# Substitutions in a minibinder against N-(5'-phosphoribosyl)anthranilate isomerase

The target, N-(5'-phosphoribosyl)anthranilate isomerase from Mycobacteriales: MTVRAKVCGIRSAADLETAVSAGADAVGFISGTTHFSEDALTAEAAAWLSESTPSFVNRVLVTHLEEAHAILELADRIGADTIQVHGLVDTPTLRAVHAAARGRTIVRAVHVTGADAVARALDIAVDCDAVLLDSRTTDRLGGTGRTHDWAVSARIVRELALIGRPVILAGGLTADNVDEAIEAVRPFGVDVNSGVETETGDKDFAACAAFVKTAHEHEPGYPVPVPRPRGRGLQPSGSPR

The starting design, a helical minibinder of 73 residues: MSKKERDELFLKKMKESFLPRIKKIMKLYEEKKGNLNKEEKKEVIELYQMYMFLKRNAGYESKKIEEVFKKVL

Predicted complex (target, then binder):
Amino acid sequence: MTVRAKVCGIRSAADLETAVSAGADAVGFISGTTHFSEDALTAEAAAWLSESTPSFVNRVLVTHLEEAHAILELADRIGADTIQVHGLVDTPTLRAVHAAARGRTIVRAVHVTGADAVARALDIAVDCDAVLLDSRTTDRLGGTGRTHDWAVSARIVRELALIGRPVILAGGLTADNVDEAIEAVRPFGVDVNSGVETETGDKDFAACAAFVKTAHEHEPGYPVPVPRPRGRGLQPSGSPR
Amino acid sequence: MSKKERDELFLKKMKESFLPRIKKIMKLYEEKKGNLNKEEKKEVIELYQMYMFLKRNAGYESKKIEEVFKKVL
């Protein structure tokens, strides 16, 4: 299995076609914001793009909504396969989203601003299916885009592997730095937004293709957990099969 | 109906919904001298999302509308 590649911030049919043709494993639609965002779509626009996404490409809702019901309703409306919870969401809310996921993957975003991100990732990891690290770091981590800037992220990957939680690395990735980022962090997947865009903000096919190709040339640092059947195949109280 | 016809109808309906809403917000912005309340600001954000989608997918552009977004957002 190779490192998975997600292209986020799909804002048009042209962007969608570009990301899919480049071989992206997943595409991200940003919808449901509490504040202004240049990349965000109305629920209607996100649903339209999601409906146009081919089979075998994972459709990710990226949302800043803070209430479980609103998050789940938006995911239903869009037809998302994955919910990336990016807003200010407390533990009870994350648990509610995860419990009601109905076969969707729940990804929790964590900002990596310092070594305290390790504890934060561990605290939330049991309440989601995967963790996404936004690792656009400040000077507190020794700068940006370099190997030592990813040291905290690499530690998180090692720690979360012990509890079977895959990690998606995000934050400032480009076709030019993703090879080094994967070697340093050993993630399950990588995520890119503006790093594969033209100056006008459109997804650039050559950049998307290079990013995806580089990701697919690597293997994750740790085995992907094989889902265990829940103990409910024999659920009726008197009639096990 | 072909896929092309469905896509064109979708974008047309979004524009038809957008135009009266942005016109109302532009008028309100001027009447209130820029002092929009919380719900009105949420409407501006949604209208911005609709506008950018129409621009990217249907080639719709208006410098007048863009100047309003620049001032409010």

The site consists of a target helix carrying Glu44, Ala45, Trp48 and Leu49, the preceding loop with Phe36, Ala40 and Leu41, and a nearby stretch from Arg11 to Ala13. The binder's first helix lies against the target helix, its second reaches all three parts, and its C-terminus meets target Phe36. All structures and binding outcomes here are computed, not measured.

1. The first candidate carries Asp7Val and Ser17Lys and is predicted to bind more tightly, becoming the best design so far. Both sit in the binder's first helix. Valine rests on target Trp48 as aspartate does, while Lys17 forms a salt bridge with target Glu44 where serine has no stable contact. Binder Phe10 also picks up target Ala45. The new charge pair is a plausible source of the gain, though the two substitutions are not separated.

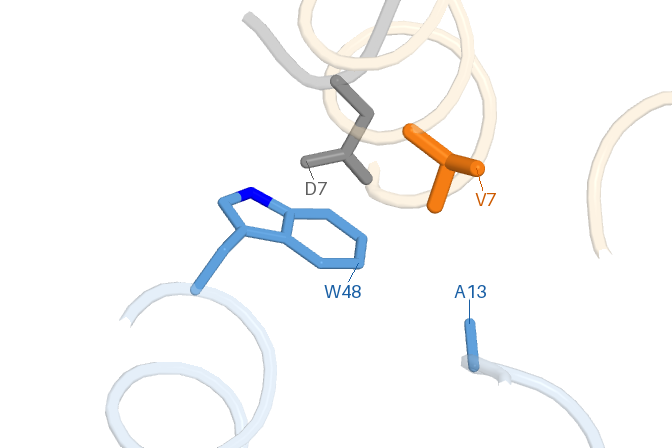
Asp7Val near target Ala13 and Trp48, with the old side chain in gray, the new one in orange and target residues in blue. Dashes in these pictures mark polar contacts in a single prediction; the text follows the consensus of the predictions, so the two can differ.

2. With Lys3Phe and Phe53Ala, predicted binding is much weaker. Binder Phe53, in the second helix, lies against target Leu41, Ala45, Trp48, Leu49 and Arg11, and alanine holds none of these contacts. Binder Phe3 reaches target Ala13 and Ser52, where lysine only grazes Glu17, but that apparently cannot make up for uncovering a largely hydrophobic patch.

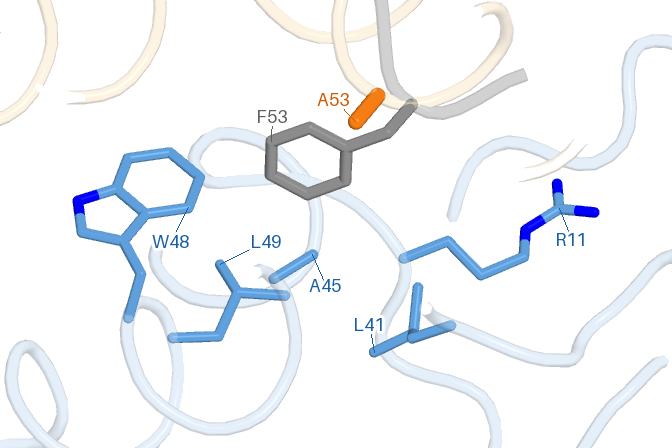
Phe53Ala among target Arg11, Leu41, Ala45, Trp48 and Leu49.

3. Combining Tyr48His, Phe53Leu and Leu73Ala is predicted to be very harmful. Binder His48 and the terminal Ala73 still touch target Phe36, though with less nonpolar surface to offer. Binder Leu53 keeps only target Ala45, which suggests that hydrophobicity without the ring's reach is insufficient there. Gains elsewhere, including a hydrogen bond from binder Gln49 to target Thr33, do not rescue the candidate.

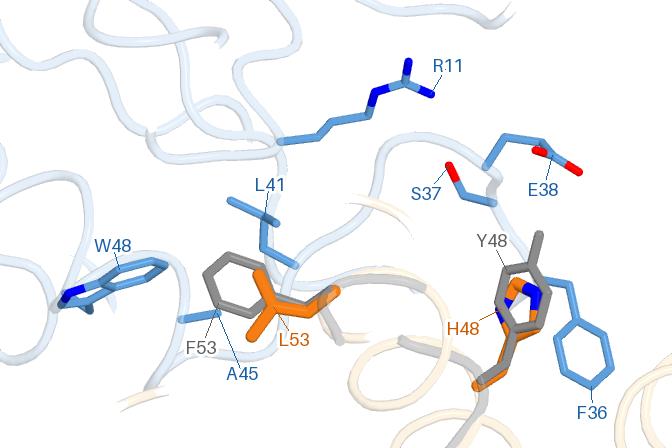
Phe53Leu and Tyr48His with target residues including Phe36, Leu41, Ala45 and Trp48.

4. The candidate with Phe53Trp and Arg56Asp is expected to be a far weaker binder. It cannot be placed reliably on the target, so its contacts are unknown. Tryptophan may be too bulky for the patch that binder Phe53 covers. Binder Arg56 lies against target Arg11 and hydrogen-bonds to the Glu38 backbone; aspartate would remove the pairing of like charges, but no benefit shows in this combination.

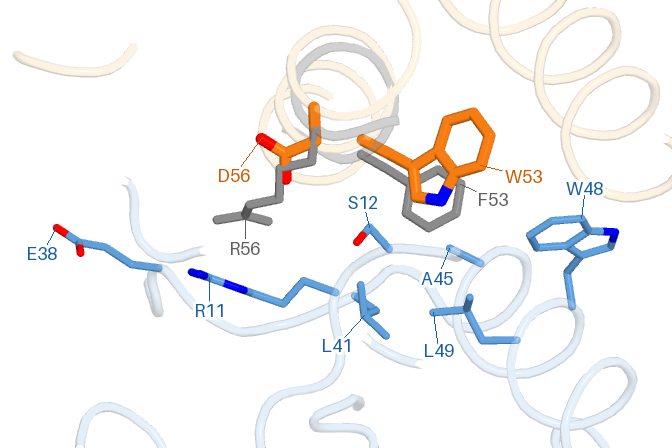
Phe53Trp and Arg56Asp laid onto the earlier design's pose, with target residues including Arg11, Glu38, Leu41 and Trp48.

5. Lys3Asp and Phe10Lys together weaken predicted binding sharply. Binder Asp3 makes no lasting contact. Binder Phe10 spans target Glu44, Ala45 and Trp48, whereas lysine keeps Trp48, loses Ala45 and forms a salt bridge with Glu44. Another charge pair to a glutamate already served by binder Lys17 is probably a poor exchange for aromatic packing.

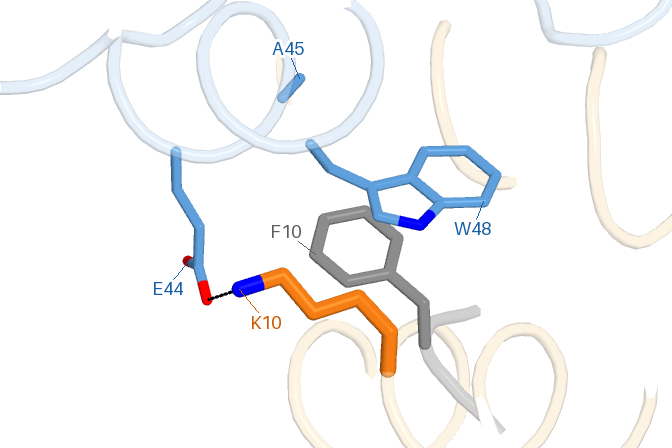
Phe10Lys beside target Glu44, Ala45 and Trp48.

6. Ile45Gly, Gln49Asn and Met50Lys, all in the binder's second helix, give a candidate predicted to bind far more weakly. No trustworthy pose emerges. Before the change, binder Gln49 sits on target Ala40 and Leu41, while binder Ile45 and Met50 only brush the same target loop. Glycine could destabilize the helix and asparagine could fall short of the loop, but both ideas are conjecture.

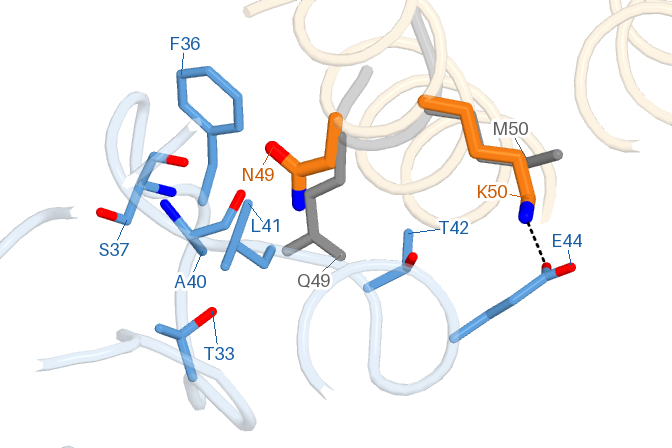
Gln49Asn and Met50Lys with target residues including Thr33, Ala40, Leu41 and Thr42.

7. Pairing Arg56Asn with Ser62Asp is predicted to be strongly harmful. Binder Asn56 gives up the hydrogen bond to the target Glu38 backbone and only skims Arg11 and Ser12. Binder position 62, in a loop, has no steady contact either way. Further off, binder Phe10 loses target Glu44 and Ala45, binder Gln49 loses target Leu41, and binder Glu46 approaches the like-charged target Glu44. The interface seems to shift, but the contacts do not identify the cause.

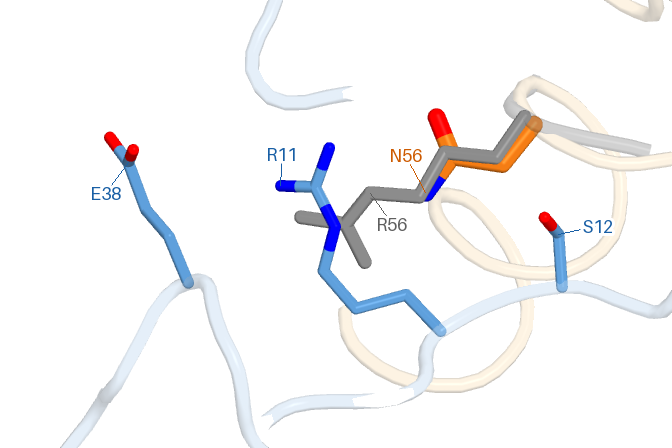
Arg56Asn near target Arg11, Ser12 and Glu38.

8. With Val7Phe, Tyr48His and Asn57Val, the design is expected to be a much weaker binder. Binder Phe7 and His48 stay on target Trp48 and Phe36, respectively. Binder Asn57 hydrogen-bonds to the target backbone at Arg11 and Ala13, which valine's side chain cannot do, although it still touches Ser12. Binder Phe53 also loses target Leu41, Trp48 and Leu49, so those hydrogen bonds may help seat the second helix.

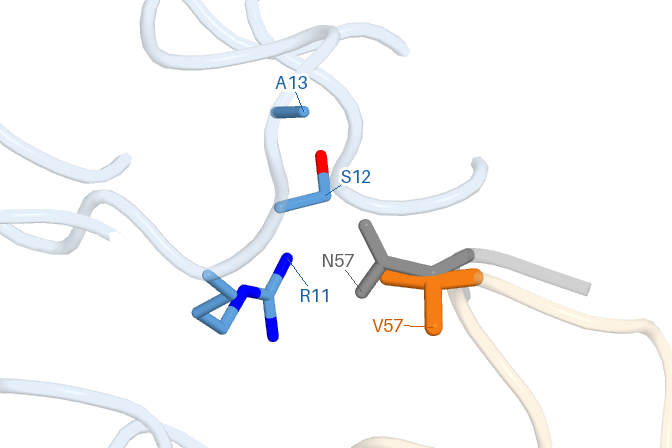
Asn57Val against target Arg11, Ser12 and Ala13.

9. Met14Phe and Val72Phe are together predicted to be helpful, and both enter the best design so far. Binder Phe14 covers target Glu44 as well as Ala45, the methionine's partner. In the third helix, binder Phe72 reaches target Phe36, which valine does not. Binder Val44 and Ile45 also settle on that ring, and binder Gln49 hydrogen-bonds to target Thr33. Better enclosure of target Phe36 is a likely contributor, though the substitutions share the credit.

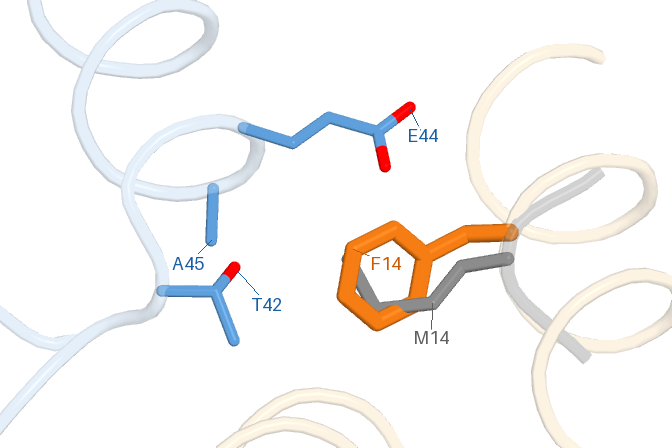
Met14Phe beside target Thr42, Glu44 and Ala45.

10. Predicted binding is far weaker with Phe14Asn and Asn57Glu. Binder Asn14 loses target Ala45 and scarcely reaches Glu44. Binder Glu57 keeps target Ser12 and the backbone hydrogen bond to Ala13, but loses the one to Arg11, perhaps because a carboxylate cannot donate as an amide does. New polar contacts from binder Arg6 to target Glu51 and Ser52 do not compensate.

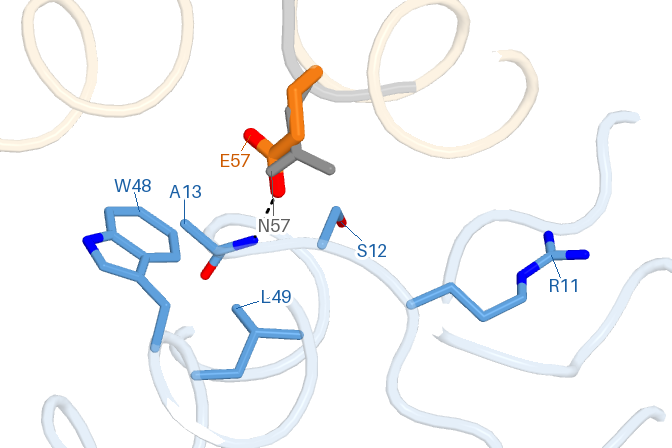
Asn57Glu with target Arg11, Ser12, Ala13, Trp48 and Leu49.

11. The candidate bearing Tyr48Phe, Arg56Asn and Phe72Val is predicted to bind more weakly. Binder Phe48 keeps target Phe36 and adds Glu38, while binder Asn56 touches target Arg11 but lacks the hydrogen bond to Glu38. Returning to valine at binder position 72 removes a contact with target Phe36, which plausibly accounts for part of the decline.

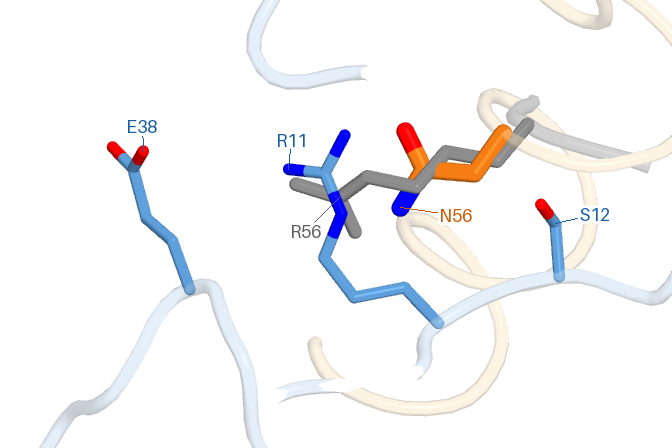
Arg56Asn alongside target Arg11, Ser12 and Glu38.

12. Tyr48Met with Phe72Glu is predicted to be very harmful. Binder Met48 remains on target Phe36, but binder Glu72 makes no stable contact, as might be expected of a charge facing a nonpolar ring. Binder Gln49 and Met52 move onto that ring as Val44 leaves it, and binder Phe14 loses target Glu44 and Ala45. The rearranged contacts appear to be a poor replacement for the aromatic pair.

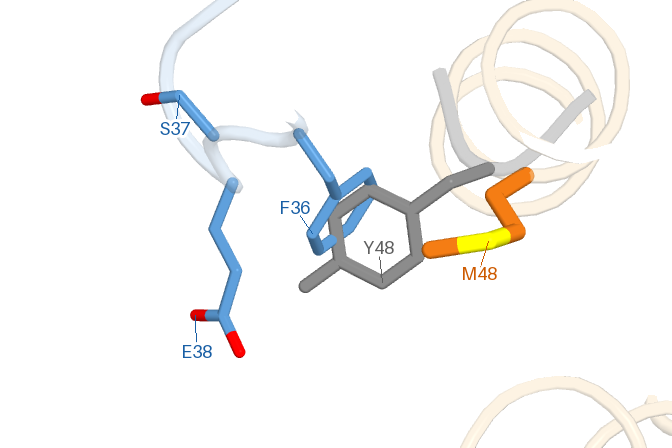
Tyr48Met next to target Phe36, Ser37 and Glu38.

13. Phe10Leu, Glu46Ile and Phe53Tyr yield what is expected to be a far weaker binder. Its placement is too uncertain for contacts to be read. Binder Glu46 is marginal beforehand, just grazing target Thr42, whereas both phenylalanines rest on target Trp48. Leucine may cover less of that surface, and tyrosine may push a hydroxyl into a nonpolar patch.

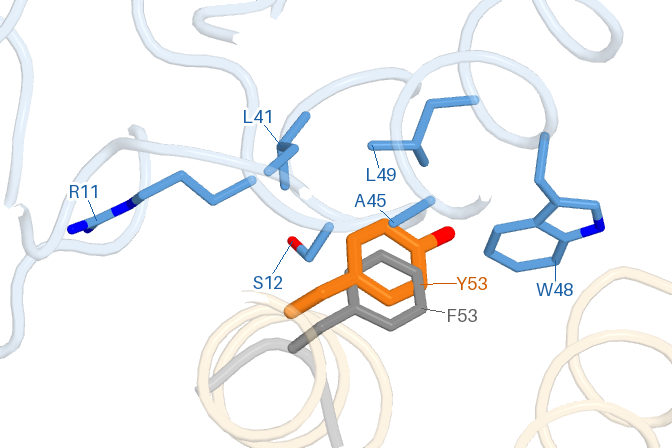
Phe53Tyr laid onto the earlier design's pose, with target residues including Leu41, Ala45, Trp48 and Leu49.

14. With Val7Asp, Arg56Asn and Glu66Trp, predicted binding is stronger, and this becomes the best design so far. The restored binder Asp7 still touches target Trp48. Binder Asn56 only skims target Arg11 and Ser12, shedding both the like-charge pairing and the Glu38 hydrogen bond. Binder position 66, in the third helix, has no steady contact before or after. The contacts do not explain the gain well: relief of repulsion may help, but Arg56Asn also appears in candidates 7 and 11, both predicted to be weaker.

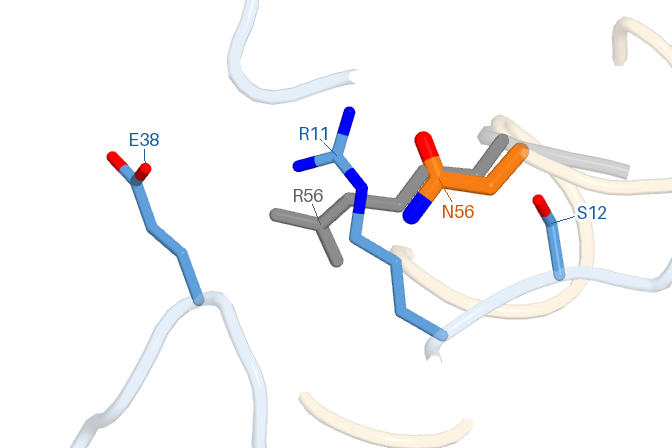
Arg56Asn with target Arg11, Ser12 and Glu38.

15. The candidate with Met50Leu and Phe72Met is predicted to bind much more weakly. Either residue at binder position 50 merely brushes target Thr42. Binder Met72 fails to hold target Phe36, and binder Phe10 loses target Glu44. Since valine and glutamate at position 72 also miss that target ring, losing the phenylalanine is the likelier cause.

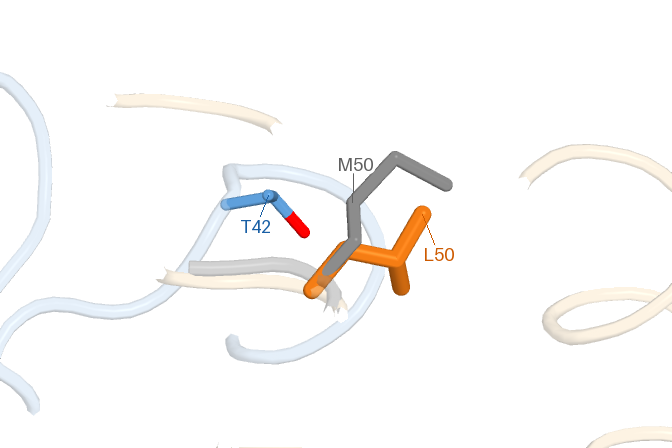
Met50Leu near target Thr42.

The best design overall is candidate 14, which is predicted to bind far more tightly than the start and differs from it by Met14Phe, Ser17Lys, Arg56Asn, Glu66Trp and Val72Phe. Its interface is modelled with confidence.

Its sequence: MSKKERDELFLKKFKEKFLPRIKKIMKLYEEKKGNLNKEEKKEVIELYQMYMFLKNNAGYESKKIWEVFKKFL

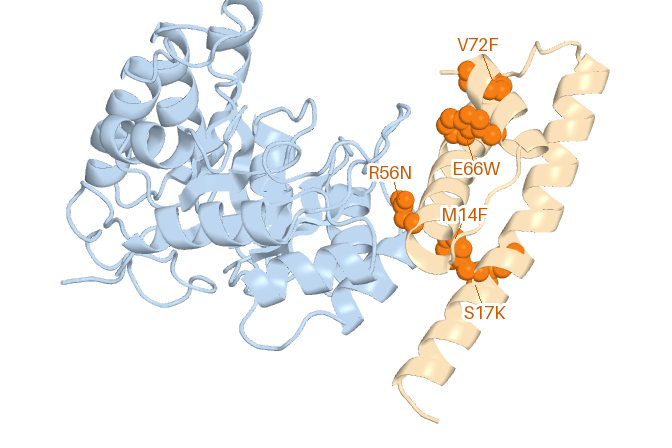
The final complex, with the target in pale blue, the binder in pale orange and side chains that differ from the start as orange spheres.

The predictions favor aromatic cover for two parts of this target. On the target helix around Ala45 and Trp48, that comes from binder Phe10, Phe14 and Phe53. Around target Phe36, it comes from binder Tyr48 and Phe72, supported by the aliphatic Val44, Ile45 and Leu73. Polar side chains are favored where they have specific partners: binder Lys17 with target Glu44, binder Gln49 with target Thr33 and the Thr42 backbone, and binder Asn57 with the target backbone at Arg11 and Ala13. Binder position 7 accepts aspartate or valine, and position 56 need not be arginine.

Because every candidate combines substitutions, rules for single positions remain inferences. The most consistent are to keep phenylalanine at binder position 53, where smaller, larger and more polar replacements all accompany much weaker predicted binding, and at position 72. The predictions also argue against trading the rings at binder positions 10 and 14 for smaller or polar side chains, placing histidine or methionine at 48, or giving up the amide at 57.